# A minibinder against a Lactobacillus ArsR-type protein, swap by swap

Our target was an HTH arsR-type domain-containing protein from Lactobacillus: MDHNYLIAEAARLFKILGNSLRIHILIYLRQNGESAVGDLVTHLKASQPVVSKQLGILSKAEFVQKRRDGNFIYYSINDPDIIEIIDAMTEHIEHIKKQ

Our starting design was this 84-residue minibinder: SNEEFVRFLLRKIVEALKVEDPRMIKAFYKFIKLFLKDLIKAGISDEDSNDKTPPDQGLLKEAIAELKNFADTLKDIIENPENQ

A model of the two together, with the target as the first chain:
């Protein structure tokens, strides 16, 4: 029974990470640190409503945190385990590219 | 133990995805360990794991499918770098 809970939570986490735009957001935040929504929109070449929706999904999952500073909203990665996952993803991507 | 469970999941994933590249297997092992670390931190104890039954195969199949989708997503990112 405890294994079933672990398996279900793993499935949930993999589902959140199984989206190209969400992965690109996480990689960008890992590389650049805390960033404004406008910076993400510019670099990812996606519309602000689309980027904001994906940031909301990541924030609800507690992978990123939101900080409001006047008229600007900033996001950063707030989970050390997510940072380790992003680094592992980057290593995997680099491995594939060398082939 | 948690390590035994990680190796069990890794074996199932390697079999399902037919992964043969040792570097890719190592990457999947690291991913699985990170996910279990979060769940252990959430308070799942050895006392709760005294269950003698094997994991639910439907849940396991679902988790493998989500991992496959994640792996496919990474492959798409590599093959379409202009979208980064």
């Amino acid at each position: 029974m405890d294994h079933n809970y672990l398996i279900a939570e793993a499935a949930r986490l993999f589902k959140i990470l199984g989206n190209s735009l969400r992965i690109h957001i996480l990689i960008y935040l890992r590389q650049n640190g805390e960033s404004a929504v406008g910076d993400l929109v510019t670099h990812l070449k996606a519309s602000q409503p689309v980027v904001s929706k994906q940031l909301g999904i990541l924030s609800k999952a507690e992978f990123v945190q939101k900080r409001r500073d006047g008229n600007f909203i900033y996001y950063s990665i707030n989970d050390p385990d997510i940072i380790e996952i992003i680094d592992a993803m980057t290593e995997h991507i680099e491995h594939i590219k060398k082939q | 133990s948690n390590e035994e469970f990680v190796r069990f999941l890794l074996r199932k994933i390697v079999e399902a995805l037919k992964v043969e590249d040792p570097r890719m297997i190592k990457a999947f092992y690291k991913f699985i360990k990170l996910f279990l670390k979060d769940l252990i931190k959430a308070g799942i104890s050895d006392e709760d794991s005294n269950d003698k039954t094997p994991p639910d195969q439907g849940l396991l199949k679902e988790a493998i499918a989500e991992l496959k989708n994640f792996a496919d997503t990474l492959k798409d990112i590599i093959e379409n770098p202009e979208n980064q």

Every structure and outcome here came from prediction, and none was measured at the bench.

The site was largely helical. The binder's second helix set Phe31, Leu34 and Phe35 against a hydrophobic surface that included target Leu13, Phe14, Ile85 and Met89, bordered by acidic Asp81 and Glu84. Its third helix laid Phe70, Leu74 and Ile77 around target Ile23. Its first helix and the long loop after the second met the target's N-terminal stretch.

## The third helix and its surroundings

Let's begin with K30W+L59H, which ranked lower than the starting design, our incumbent. Binder Lys30 had rested on target Ala88, and binder Leu59 on target Asn4. With rings at both positions, the binder could not be placed reliably. These spots may suit flexible side chains better, but the two swaps were not tested apart.

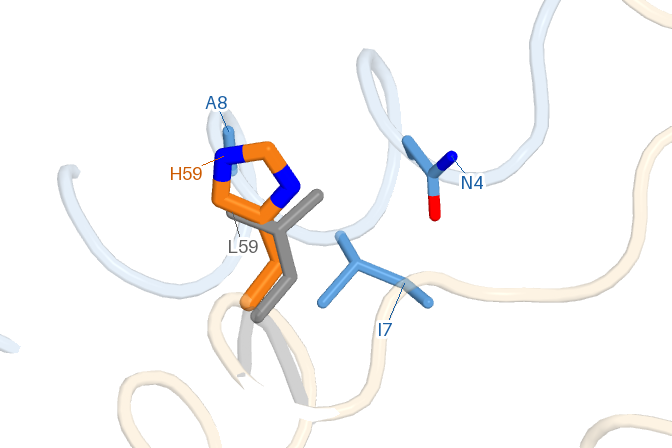
L59H near target Asn4, Ile7 and Ala8, with the old side chain gray, the new one orange and target residues blue. Throughout, dashed lines are the polar contacts of just the one model drawn; a bond that most other predictions lack is treated as absent in the text.

A63S+F70M was predicted to bind far worse. Binder Ala63 had met target Ala11, while Phe70 lay against target Leu17, Ile23 and Met89. The variant's position was uncertain, so we can only infer that a hydroxyl at a small nonpolar contact, the loss of a broad ring, or both spoiled the fit.

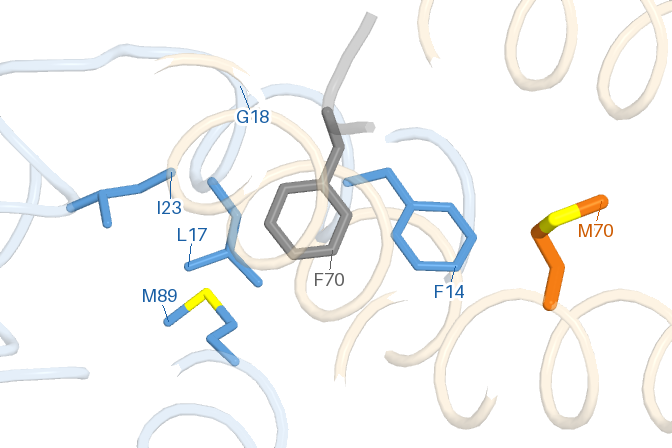
F70M, overlaid on the incumbent's pose, among target Leu17, Ile23 and Met89.

The calculation strongly disfavored E66M+T73L. Binder Glu66 had stretched along target Ala11, Phe14 and Lys15, and Thr73 had hydrogen-bonded to the backbone of target Gly18. No dependable arrangement emerged. Leucine lacks threonine's hydroxyl, and methionine removes a negative charge beside a lysine, so either could have contributed.

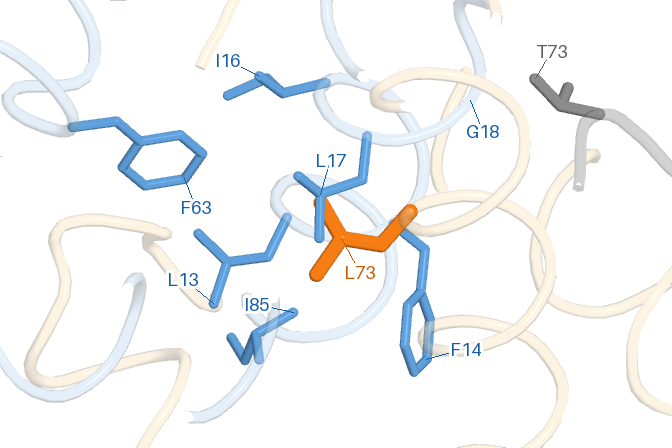
T73L, overlaid on the incumbent's pose, with target Phe14, Leu17 and Gly18.

With L67Y+L74D, predicted affinity was much lower. Binder Leu67 had touched target Phe14, and Leu74 had nestled among target Ile23, Met89 and Ile93. The variant found no convincing placement. I would suspect the aspartate, since burying a charge among greasy side chains is costly, though the tyrosine cannot be cleared.

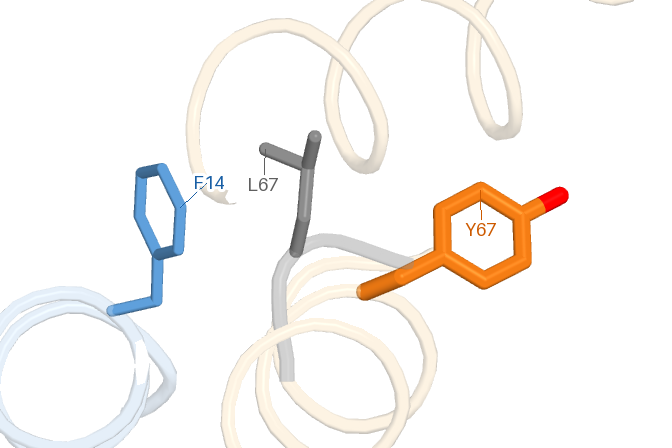
L67Y, overlaid on the incumbent's pose, beside target Phe14.

P55Q+E66M+F70L ranked far lower, and the starting design remained the incumbent. The swaps replaced a rigid loop proline on target Ile7, the glutamate beside target Lys15, and the ring on target Leu17, Ile23 and Met89. The new contacts were too uncertain to read. Perhaps position 70 needed aromatic shape as well as hydrophobicity, but E66M had also appeared in a disfavored variant.

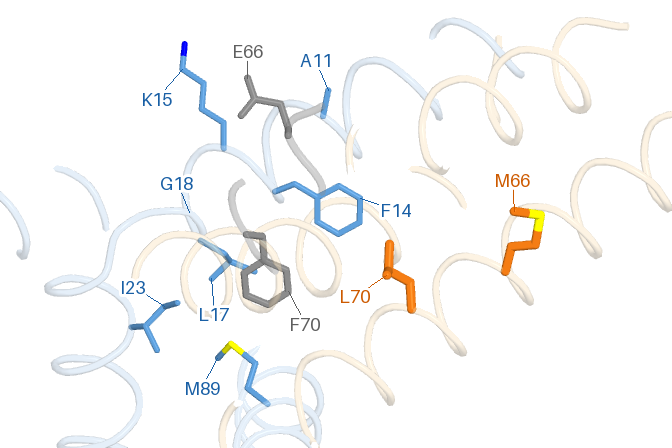
E66M and F70L, overlaid on the incumbent's pose, with target Phe14, Lys15, Ile23 and Met89.

## The second helix, the long loop and their neighbors

M24L+S45L was predicted to bind far better and became the incumbent. Where binder Met24 had leaned on target His92, Leu24 also reached Ala88 and Met89. In the binder's loop, Ser45 had lacked a steady partner, whereas Leu45 grazed the target's first residues.

The whole binder shifted, too. Its Asn2 gained a hydrogen bond to target His3, Arg23 a salt bridge to target Glu91, and Phe28 a contact with target Phe14, while Phe31 left target Met89. Branched leucine may have seated the helix better, but the credit belongs to the pair.

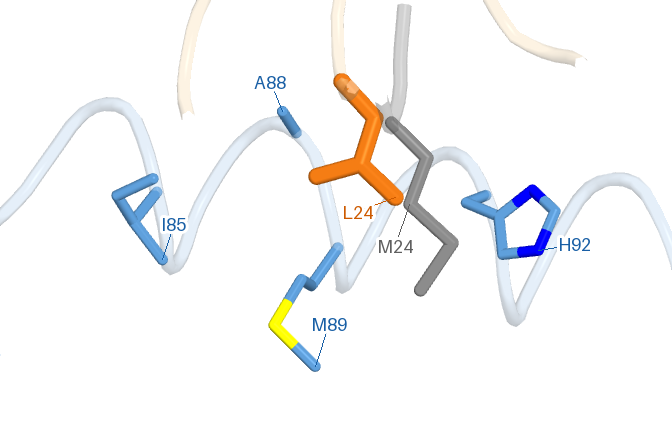
M24L with target Ala88, Met89 and His92, the old binder overlaid on the new pose.

F28Y+T53H+K75F was predicted to be very damaging. Binder Phe28 had contacted target Phe14, Ile85 and Met89, but Tyr28 held no lasting contact, plausibly because its hydroxyl suited that nonpolar patch poorly. Binder His53 lost threonine's faint touch on target Asn4, and Phe75 simply met target Ile93 as lysine had. The salt bridge to target Glu91 also disappeared.

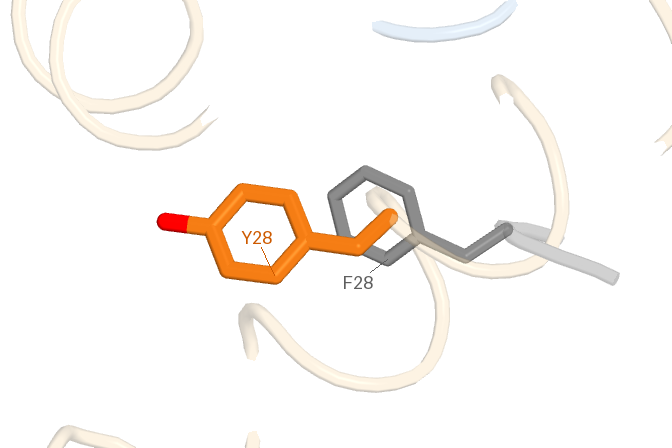
F28Y, the old binder overlaid on the new pose, with no target residue near enough to draw.

I13L+L59E+A63F ranked far below the incumbent. Binder Ile13 had brushed target Phe14, Leu59 had covered target Asn4 and Ala8, and Ala63 had faced target Ala11. There was no trustworthy complex to inspect. Two alanines in contact leave little room, so a phenylalanine might have pushed the helices apart, and glutamate would have made a poor substitute for leucine's nonpolar surface.

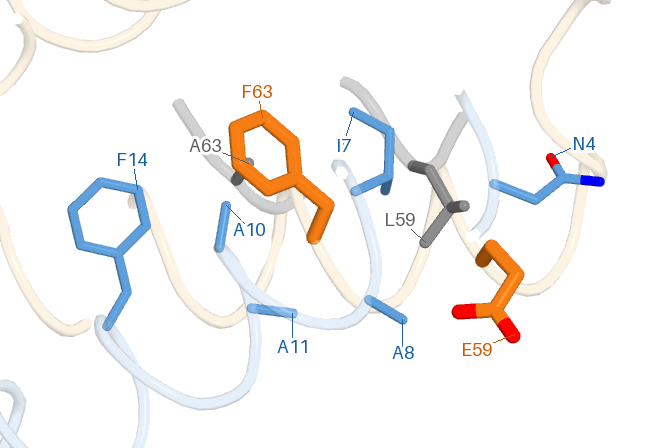
A63F and L59E near target Asn4, Ala8 and Ala11.

Predicted affinity fell sharply with D51M+P55N. Binder Asp51 had hydrogen-bonded to the backbone of target Asp2 and His3, despite the like charge on Asp2, and Pro55 had lightly touched target Asn4 and Ile7. The variant's docking was unresolved. Methionine's side chain cannot replace those bonds, and losing proline may have loosened the loop.

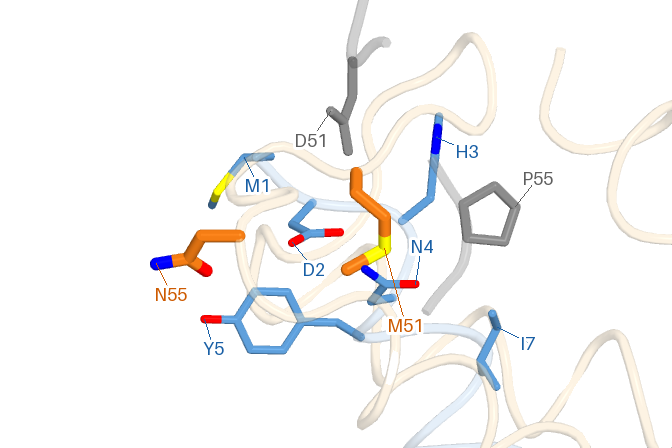
D51M and P55N, overlaid on the incumbent's pose, with target Asp2, His3, Asn4 and Ile7.

T53H+F70N was heavily disfavored. Binder Thr53 had only skimmed target Asn4, but Phe70 had been surrounded by target Leu17, Ile23, Ile85, Ile86 and Met89. The prediction settled on no clear arrangement. A small polar amide in that hydrophobic hollow seems the likelier cause, although T53H was never tried alone.

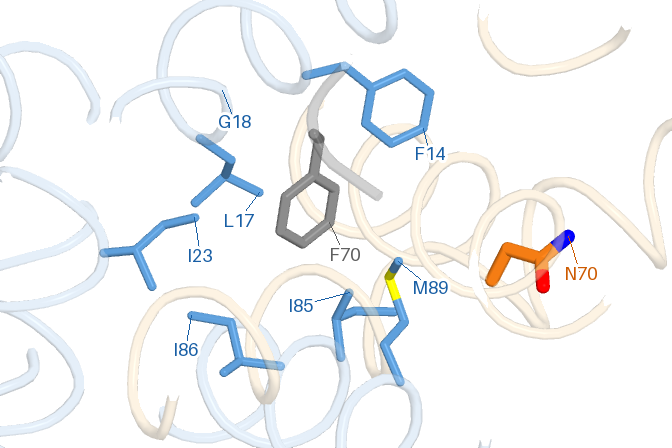
F70N, overlaid on the incumbent's pose, among target Leu17, Ile23, Ile85 and Met89.

F35A+Q84S ranked far higher and took over as incumbent. Binder Phe35 had spread across target Leu6, Glu9, Ala10 and Leu13, and Ala35 kept only Glu9. At the binder's tail, Ser84 settled against target His24, which glutamine had hardly reached. Elsewhere, binder Arg23 gained a salt bridge to target Glu84 as Lys30 lost one. The smaller footprint at position 35 does not itself explain the gain; possibly the ring had been crowding the helices.

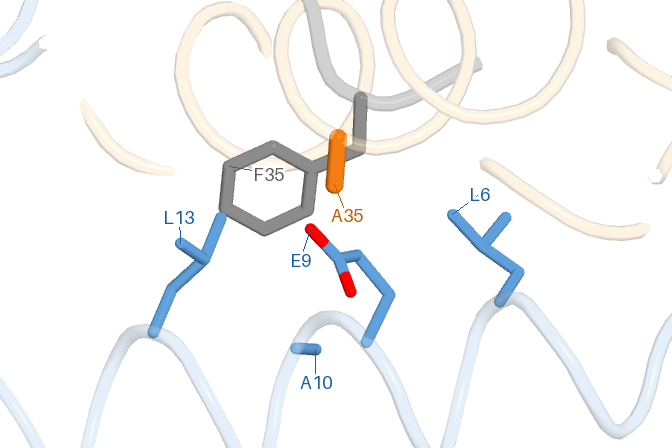
F35A facing target Leu6, Glu9, Ala10 and Leu13.

## The target's C-terminal helix

L9K+R23Q+L74I was predicted to bind much worse. Binder Arg23 had formed salt bridges with target Glu84 and Glu91. In a shifted pose, neutral Gln23 instead touched target Ile96 and made a backbone hydrogen bond with His92. Binder Lys9 gave up leucine's hold on target Ile7, while Ile74 kept its predecessor's partners and added target Thr90. That suggests the cost lay mainly at positions 9 and 23.

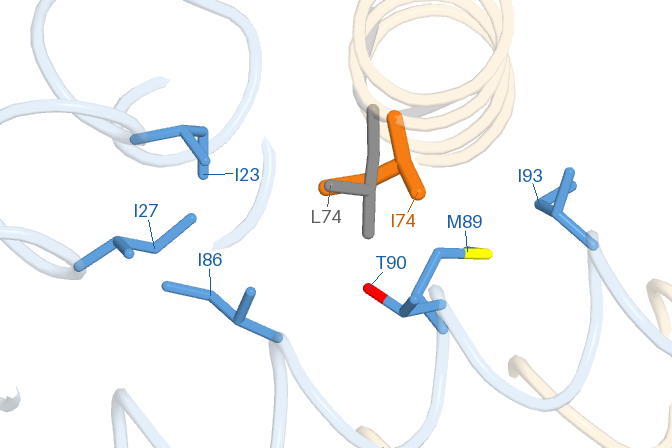
L74I among target Ile23, Met89, Thr90 and Ile93.

For R23Y+S84Q, predicted affinity was far lower. Binder Tyr23 lay against target His92 and His95, without arginine's salt bridges, and Gln84 made only glancing contact with target His24 and His43. The binder's first helix also lost contacts with target His3, Ile7 and Phe14. Both replacements of Arg23 removed a positive charge near acidic residues, a plausible shared cause.

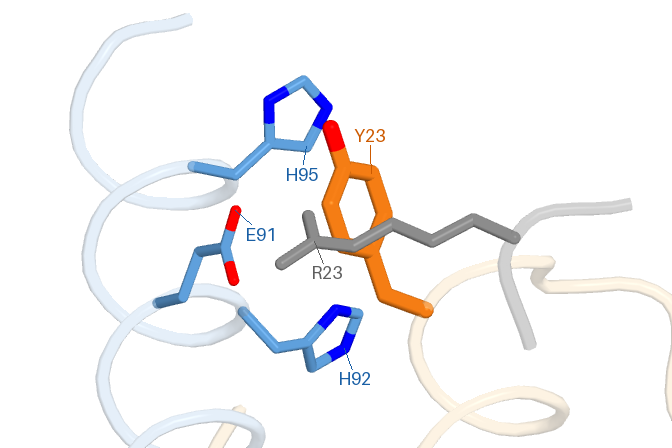
R23Y with target Glu91, His92 and His95, the old binder overlaid on the new pose.

L9A+A27I+L36V ranked much lower as well. Binder Ala9 no longer reached target Ile7. Binder Ala27 had sat on target Glu84 and Ile85, whereas Ile27 lay farther along, on Ala88, Met89 and His92. Binder Val36 met target Leu6 more fully than leucine had, but Phe5 lost both Leu6 and Ile7 on the target. Added bulk at 27, lost bulk at 9, or both may have unseated the first helix.

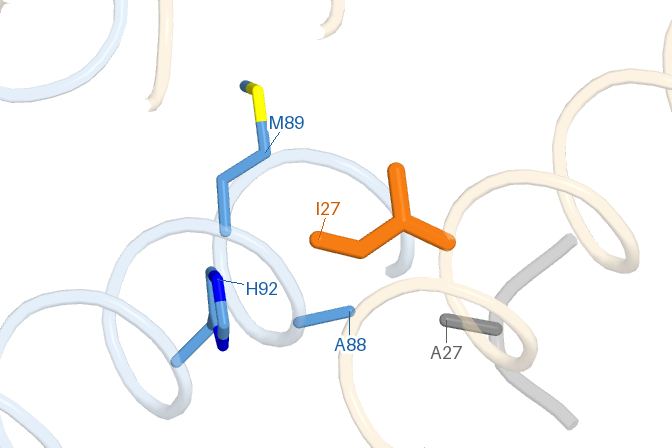
A27I with target Ala88, Met89 and His92, the old binder overlaid on the new pose.

## The target's loops

D38R+L67A+S84Q was predicted to be advantageous, and all three swaps were carried forward. Binder Asp38 had sat near the like charges of target Glu9 and Glu62. Arg38 hydrogen-bonded to the backbone of target Ala61 and Glu62, although it approached the positive target Arg12. Binder Ala67 still touched target Phe14, Gln84 had no stable partner, and Asp21 gained a hydrogen bond to target His92. Trading acidic repulsion for backbone bonds is an attractive explanation, but no variant isolated it.

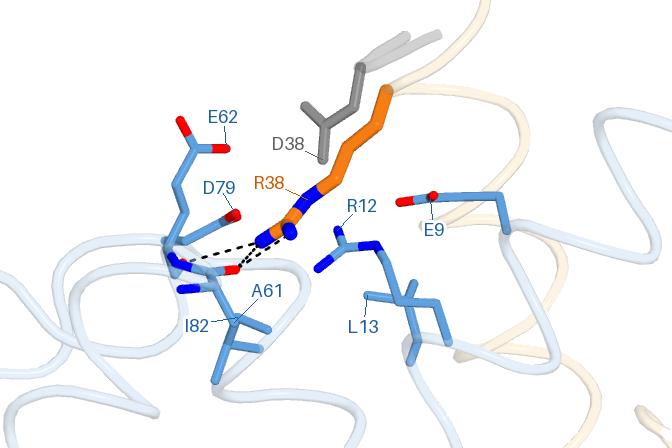
D38R near target Glu9, Arg12, Ala61 and Glu62.

L9V+T73Q was predicted to be tolerated, ranking about level with the incumbent, which stayed. Binder Val9 kept just a light touch on target Ile7. Binder Gln73 stayed against target Gly18 and Asn19, gave up Ile23, and hydrogen-bonded to the backbone of Ser20. The swaps may each have mattered little, or they may have offset one another.

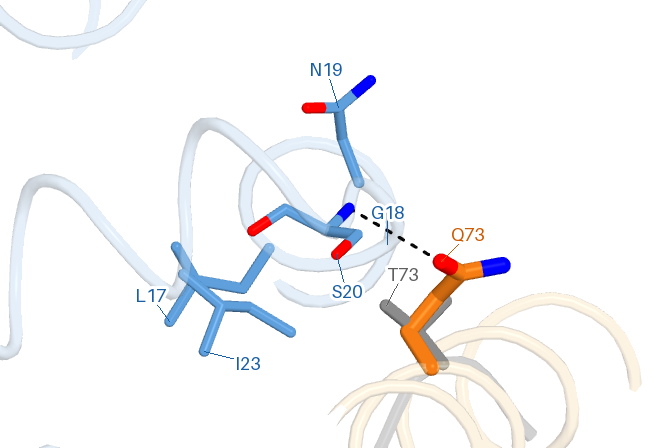
T73Q beside target Gly18, Asn19 and Ser20.

## What this target wants

The best design combined M24L+F35A+D38R+S45L+L67A, with position 84 back at glutamine. It ranked far higher than the start, and its interface was predicted with confidence.

Here is its sequence: SNEEFVRFLLRKIVEALKVEDPRLIKAFYKFIKLALKRLIKAGILDEDSNDKTPPDQGLLKEAIAEAKNFADTLKDIIENPENQ

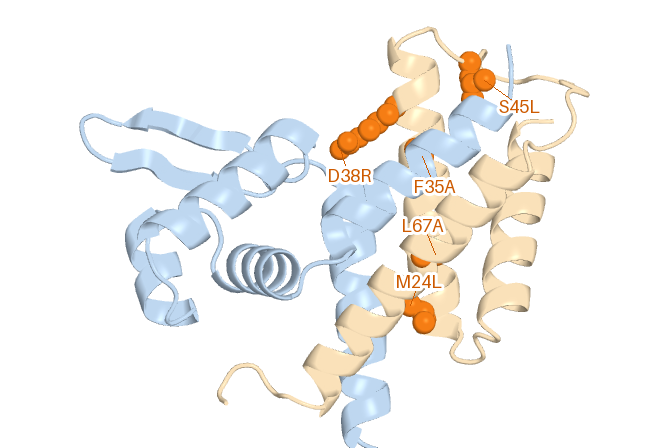
The whole final complex, with the target pale blue, the binder pale orange and side chains that differ from the start as orange spheres.

So what should you take away, remembering that the swaps always came in groups? The predictions favored a hydrophobic center, with binder Phe28 and Phe31 on target Phe14, and binder Phe70 and Leu74 on target Ile23 and Met89. Around it they favored alanines at binder positions 27, 35 and 63, and accepted one at 67. Leucines suited position 9 against target Ile7, 24 against target His92, 45 at the target's N-terminus, and 59 against target Asn4.

At the rim, the favored binder residues were polar: Arg23 near target Glu91, Arg38 reaching the backbone around target Glu62, Asp51 on the target's N-terminal backbone, and threonine or glutamine at 73. The predictions disfavored variants that put polar groups into the hydrophobic center, enlarged the alanines at 27 or 63, replaced binder Phe70 or Pro55, or removed the charge at 23.